# Tuning a miniprotein binder for Hamiltosporidium thioredoxin

The target is thioredoxin from Hamiltosporidium, a member of a family of small disulfide-reducing proteins.

Target sequence: MLRHIQIESKEQYFDILKKNNTIGFVKMYATWCGPCNTMSKELERYSLPIPVNLYEIDIDKVSELAVEYKIRNIPALLVVTAEGKQIDLLLGYKDVNVFESLVTKHLDK

Starting binder, 75 residues: QNYPNSFELDYELEEELVKEFEDEDIFESFEEFYEYLIEKEGYKDDEMYRKAAKAMYKRVIRKAKEAREKRRKAQ

The site on the target includes Trp32 through Pro35, a patch from Ile59 to Val67, a loop from Ile71 to Pro75, and Leu91 through Tyr93. The binder meets it with an N-terminal loop and helices 1 and 3. All structures and binding outcomes here are predictions, with no measured affinities behind them.

Every change is to the binder, and each design is built on, and compared with, the best design so far.

## 1. K51F/A55T

In helix 3, Lys51 rests on target Trp32, while Ala55 grazes Trp32 and Asp60. The design comes out behind in the prediction. Phe51 still meets Trp32, and Thr55 leans on Asp60; these contacts do not explain the loss.

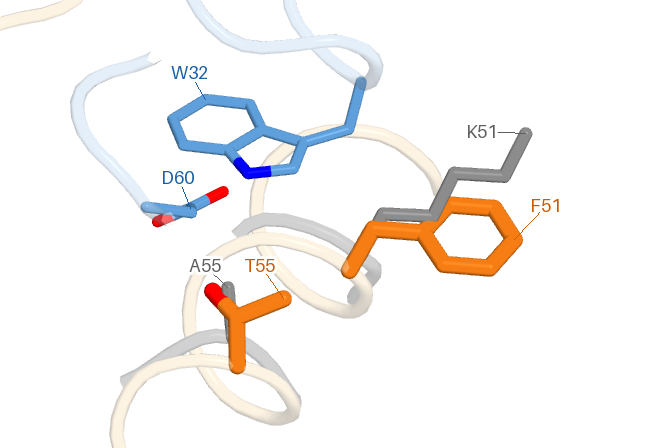
K51F/A55T near target Trp32 and Asp60, with old side chains gray, new ones orange and target residues blue. In every panel, a dashed line is a polar contact in that particular model; the text counts only contacts that most of the models share.

## 2. A52G/R62F

Ala52 sits against target Trp32; Arg62, further along helix 3, has no regular partner. The pair is computed to be unfavorable. Although binder Tyr3 picks up target Asn73, Gly52 hardly reaches Trp32 and Phe62 finds nothing. Losing the alanine methyl may weaken both packing and helix.

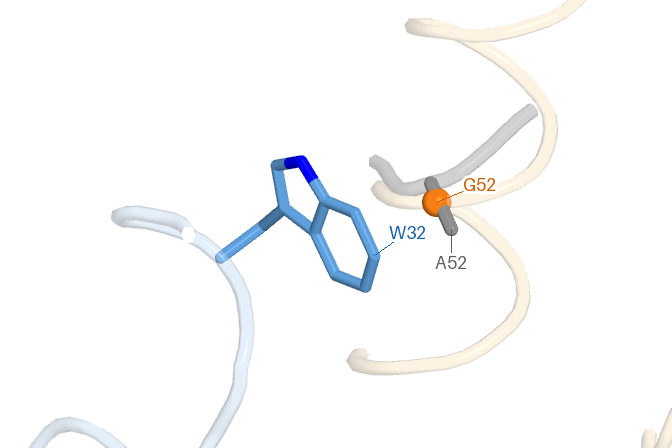
A52G beside target Trp32.

## 3. Y11F/Y36W/K40E/I61L

Tyr11, in helix 1, hydrogen-bonds to the backbone of target Ala66 and Ile71 and touches Val67 and Ile71. The other three residues, in helices 2 and 3, make no lasting target contact. This design is superior by the score and becomes the best design so far.

Phe11 gives up the hydrogen bonds and lies against Ala66 and Val67. A nonpolar ring may suit that patch, though the other changes, still off the interface, could contribute.

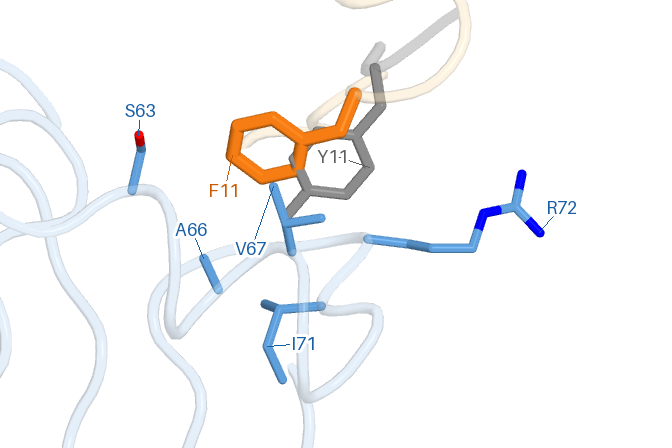
Y11F near target Ala66, Val67 and Ile71.

## 4. E8A/R59Q

Loop residue Glu8 brushes target Arg72 and Asn73, and Arg59 in helix 3 forms a salt bridge with target Asp60. These changes are expected to reduce affinity. Ala8 remains peripheral, while Gln59 hydrogen-bonds to the Asp60 backbone, probably a poor substitute for the charge pair.

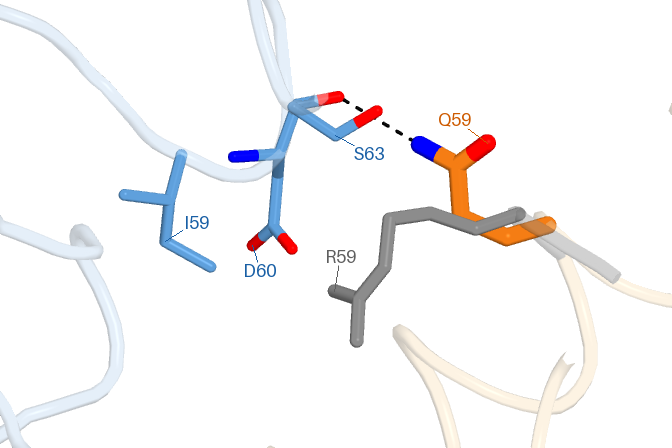
R59Q near target Ile59, Asp60 and Ser63.

## 5. Y3H/E8M/L9N/A55V

Tyr3 touches target Asn73 and Leu91, Glu8 is peripheral, and Ala55 now meets Trp32. Leu9 contacts target Arg72 and Ile74, with a backbone hydrogen bond to Arg72. The design comes out far behind in the prediction, with no reliable binding mode. Polar asparagine beside Ile74 is one suspect.

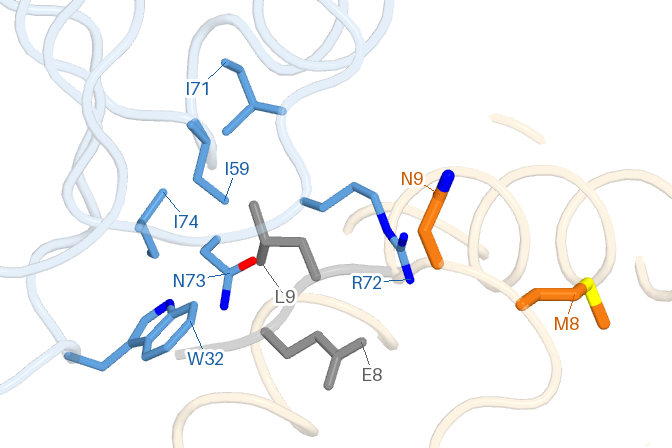
L9N/E8M, overlaid on the earlier pose, near target Arg72, Asn73 and Ile74.

## 6. Y3R/F7L

Alongside Tyr3, this design alters loop residue Phe7, which lies against target Trp32 and pairs its backbone with Ile74. The result is computed to be strongly unfavorable, and the binder's placement is uncertain. Losing either aromatic ring could unsettle the loop.

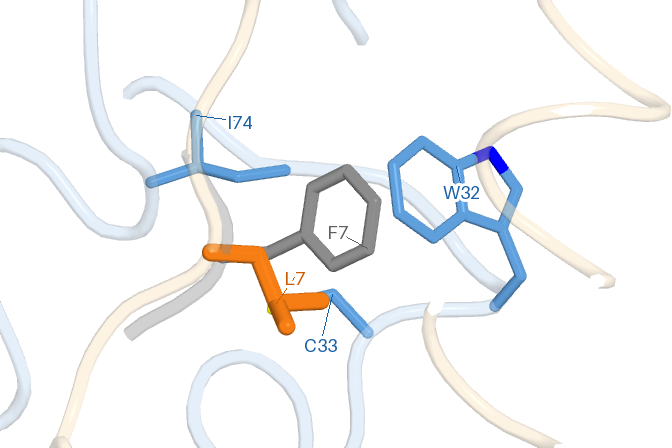
F7L near target Trp32, Cys33 and Ile74.

## 7. S6T/E8L

Ser6 hydrogen-bonds to target Asn73, which Glu8 only skims, along with Arg72. The design is markedly inferior by the score. Yet Thr6 keeps that bond and adds one to the target Ile74 backbone, and Leu8 settles against Arg72. The added contacts leave the drop unexplained.

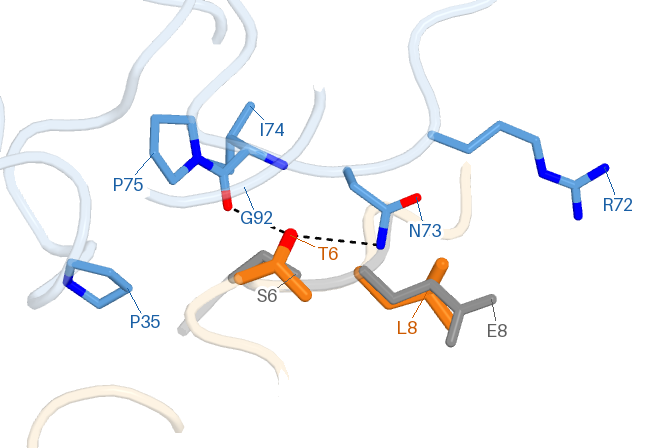
S6T/E8L near target Arg72, Asn73 and Ile74.

## 8. L9W/F11M/K51L/A52L

Leu9 lies along the target's Arg72 loop, Phe11 covers Ala66 and Val67, and Lys51 and Ala52 adjoin Trp32. Replacing them is expected to reduce affinity sharply. No dependable pose emerges; the larger side chains at 9 and 52 may crowd the interface.

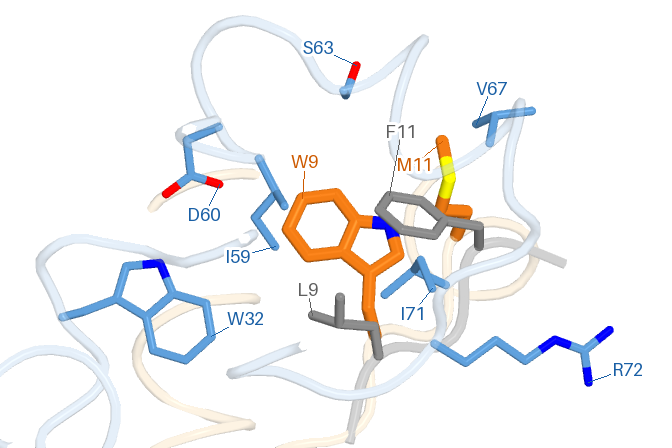
L9W/F11M near target Trp32, Ile59, Val67 and Arg72.

## 9. L9W/M48L

Leu9, next to target Ile74, changes together with Met48, which reaches target Trp32 and Cys33 from helix 3. This design falls far behind in the prediction, again without a trustworthy pose. The shared tryptophan suggests too much bulk at position 9, although it is never tested alone.

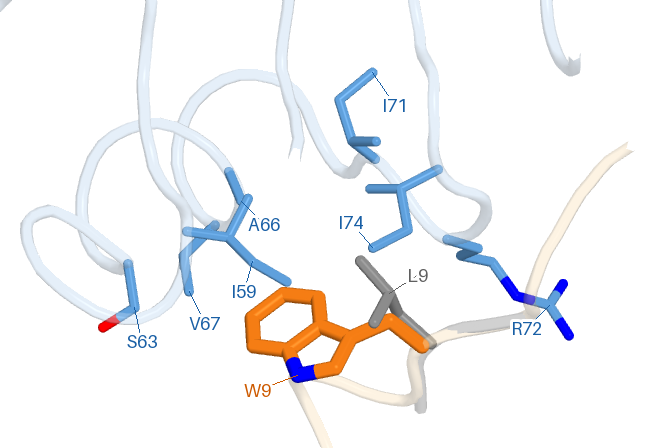
L9W near target Ile59, Arg72 and Ile74.

## 10. S6N/R62H

Ser6 bonds to target Asn73, and Arg62 now just reaches target Ser63. The changes are computed to be unfavorable. Asn6 keeps the hydrogen bond and also presses against Asn73, while His62 has no stable partner. Preserving the bond evidently does not guarantee the same result.

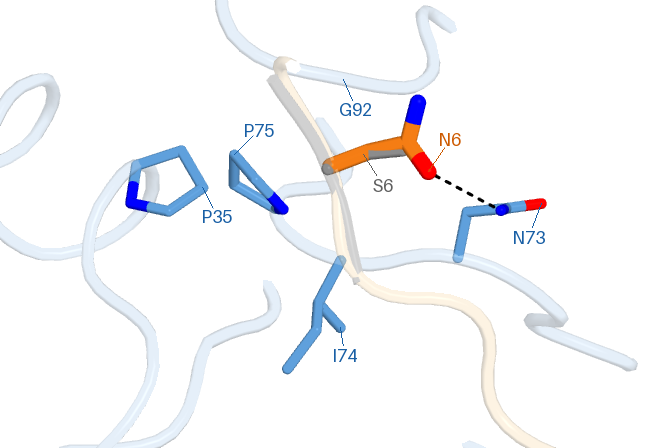
S6N near target Asn73, Ile74 and Pro75.

## 11. L9F/K51E/A52K/R62K

Leu9 contacts target Arg72 and Ile74, Lys51 and Ala52 contact Trp32, and Arg62 grazes Ser63. The design is far inferior by the score.

Phe9 keeps its backbone bond but turns to target Trp32 and Ile59. Glu51 and Lys52 stay on Trp32; Lys62 is unengaged. Binder Phe7 gains target Pro35 and Ala55 gains Asp60, but Ser6 loses its bond to Asn73, suggesting that the loop is displaced.

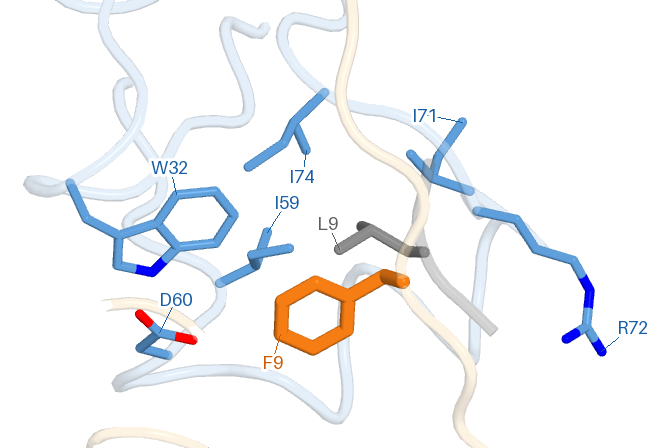
L9F near target Trp32, Ile59, Arg72 and Ile74.

## 12. D25E/L61I

Neither Asp25, in a loop, nor Leu61, in helix 3, regularly touches the target. The design comes out about level in the prediction and is not kept. Both replacements stay off the interface. Since L61I undoes a change from design 3, that change probably contributed little.

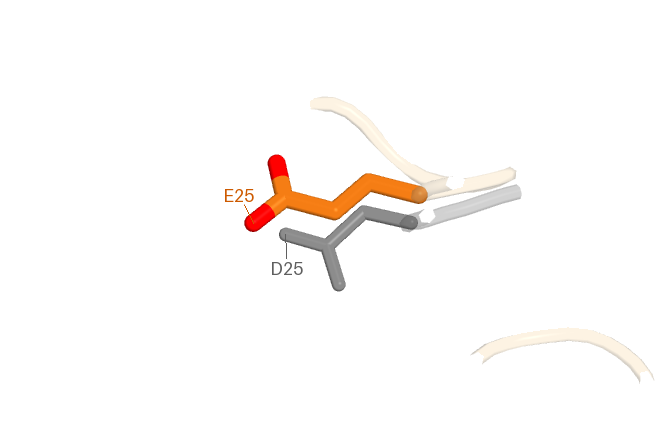
D25E, with no target residue close enough to draw.

## 13. F7Y/L9A/K51S/A52P

Phe7, Lys51 and Ala52 surround target Trp32, and Leu9 adjoins Ile74. The combination is computed to be highly unfavorable, with no convincing pose. Proline may disrupt helix 3, and the shorter side chains at 9 and 51 offer less packing surface.

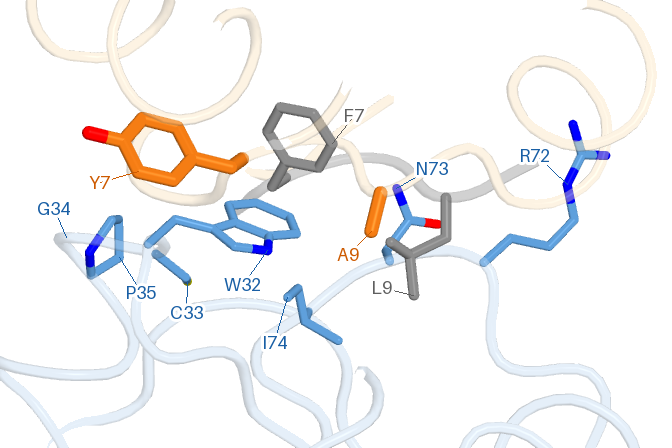
F7Y/L9A near target Trp32, Arg72 and Ile74.

## 14. A52Y/R59E

Ala52 touches target Trp32, and Arg59 pairs with target Asp60. A large reduction in affinity is expected. Tyr52 still meets Trp32 and binder Leu9 gains target Ile59, but Glu59 only brushes Ser63. Replacing a salt bridge with two like charges is a plausible cause.

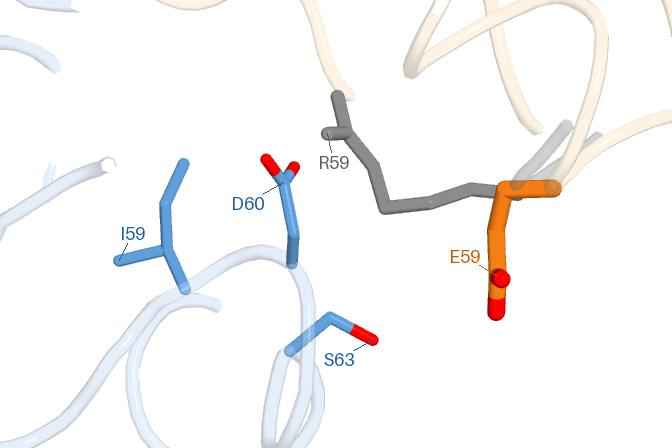
R59E near target Asp60 and Ser63.

## 15. Y3L/A52V

Tyr3 lies on target Asn73 and Leu91, and Ala52 on Trp32. This design is inferior by the score. Val52 keeps its contact and binder Phe7 gains target Cys33 and Pro35, but Leu3 disengages. The lost ring contacts, or valine's poorer fit in a helix, may be responsible.

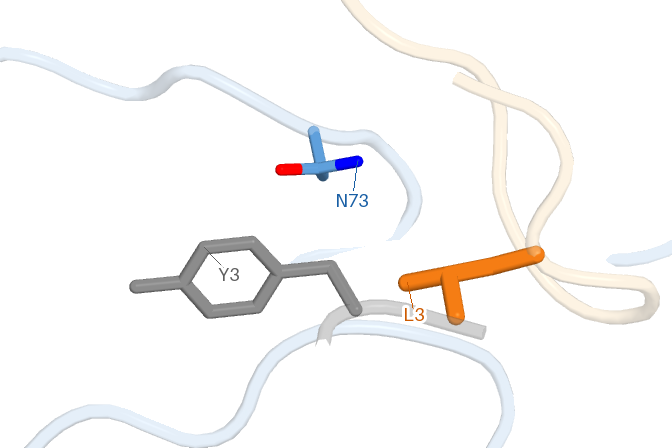
Y3L near target Asn73, with the old binder overlaid on the new pose.

## 16. F7I/R59N

Phe7 engages target Trp32 and Ile74, while Arg59 holds Asp60. The design trails far behind in the prediction, and no pose is credible. Removing both the aromatic ring and the positive charge probably weakens separate anchors at once.

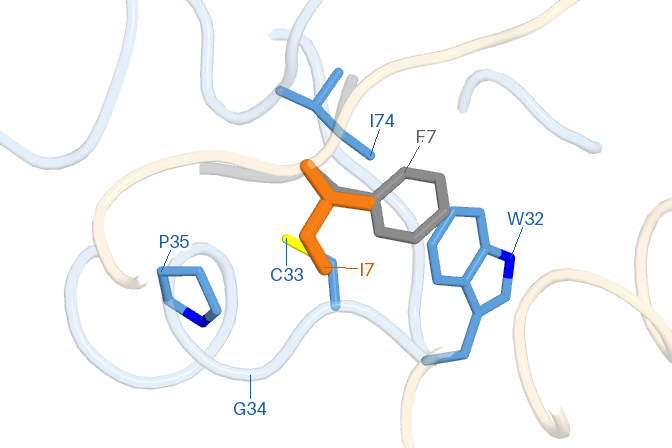
F7I near target Trp32, Pro35 and Ile74.

## 17. E22V/V60I

Glu22 in helix 1 and Val60 in helix 3 have no regular target partners. The changes are expected to enhance affinity, giving a new best design so far. Neither replacement engages the target, but binder Arg62 gains a hydrogen bond to target Ser63 and a salt bridge with Glu64. Altered packing within the binder may reposition helix 3.

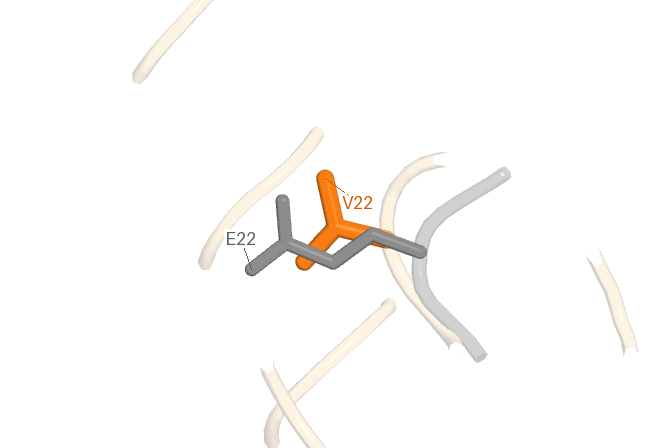
E22V, with no target residue near enough to show.

## 18. F30P/K54E

Phe30 in helix 2 and Lys54 in helix 3 also lack lasting target contacts. The design comes out ahead in the prediction, and both changes are carried forward. The replacements remain off the interface, while binder Met48 regains target Cys33. The benefit is presumably indirect, since the contacts explain little.

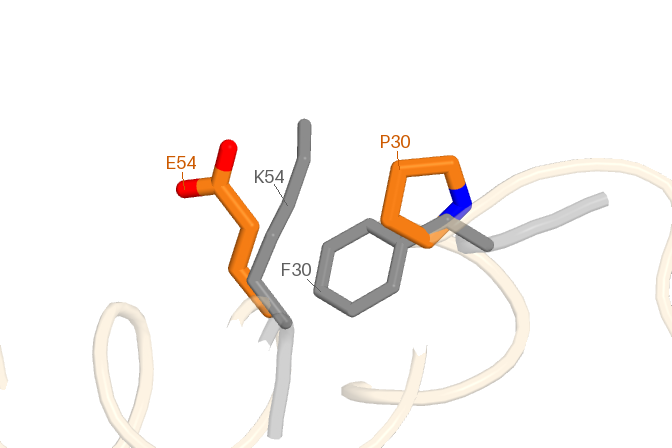
F30P/K54E, with no target residue close enough to draw.

## 19. Y3F/F7W/L9R/R62Q

Tyr3 meets target Asn73 and Leu91, Phe7 meets Trp32, and Leu9 meets Ile74; Arg62 now only skims Asp60 and Ser63. The design is computed to be severely unfavorable, with no reliable pose. Arginine's charge beside Ile74 and Arg72, or tryptophan's bulk, could be the cause.

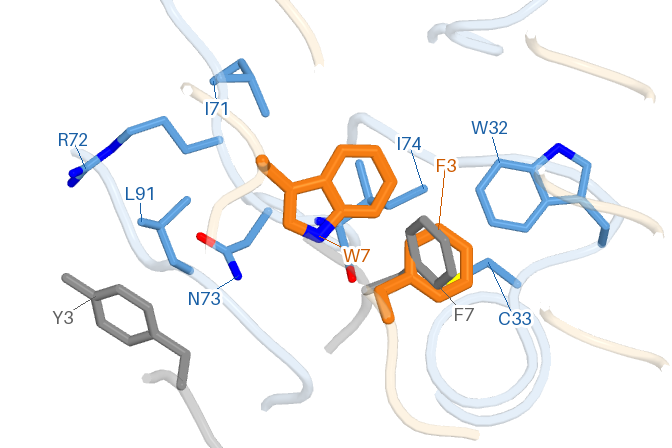
F7W/Y3F, overlaid on the earlier pose, near target Trp32, Asn73 and Leu91.

## What this target wants from a binder

Design 18 is the best overall, combining Y11F/Y36W/K40E/I61L, E22V/V60I and F30P/K54E. It is far superior to the start by the score, and its interface is confidently predicted.

Final sequence: QNYPNSFELDFELEEELVKEFVDEDIFESPEEFYEWLIEEEGYKDDEMYRKAAEAMYKRILRKAKEAREKRRKAQ

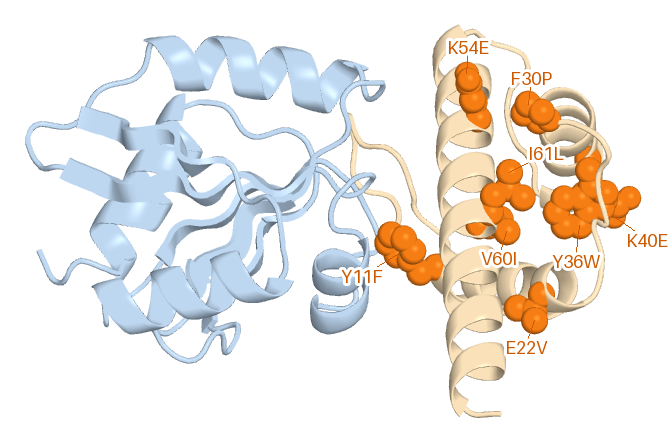
The final complex, with the target pale blue, the binder pale orange and side chains that differ from the start as orange spheres.

The predictions favor a binder loop whose backbone pairs with the target: Asn5 with Tyr93, Phe7 with Ile74, and Leu9 with Arg72. Along it, they favor tyrosine at 3, a small hydrogen-bonding serine at 6, phenylalanine at 7 and a medium-sized nonpolar leucine at 9. Just beyond, phenylalanine at 11 covers target Ala66 and Val67.

On helix 3, they favor flexible Met48 and Lys51 and small Ala52 and Ala55 around target Trp32, with positively charged Arg59 facing Asp60.

They disfavor replacing Phe7 or Leu9, moving away from alanine at 52, and removing or reversing the charge at 59. Because changes come in groups, these individual preferences remain inferences. Extra contacts alone are a poor guide: the predicted gains come from designs that preserve these anchors and mostly alter residues outside the interface.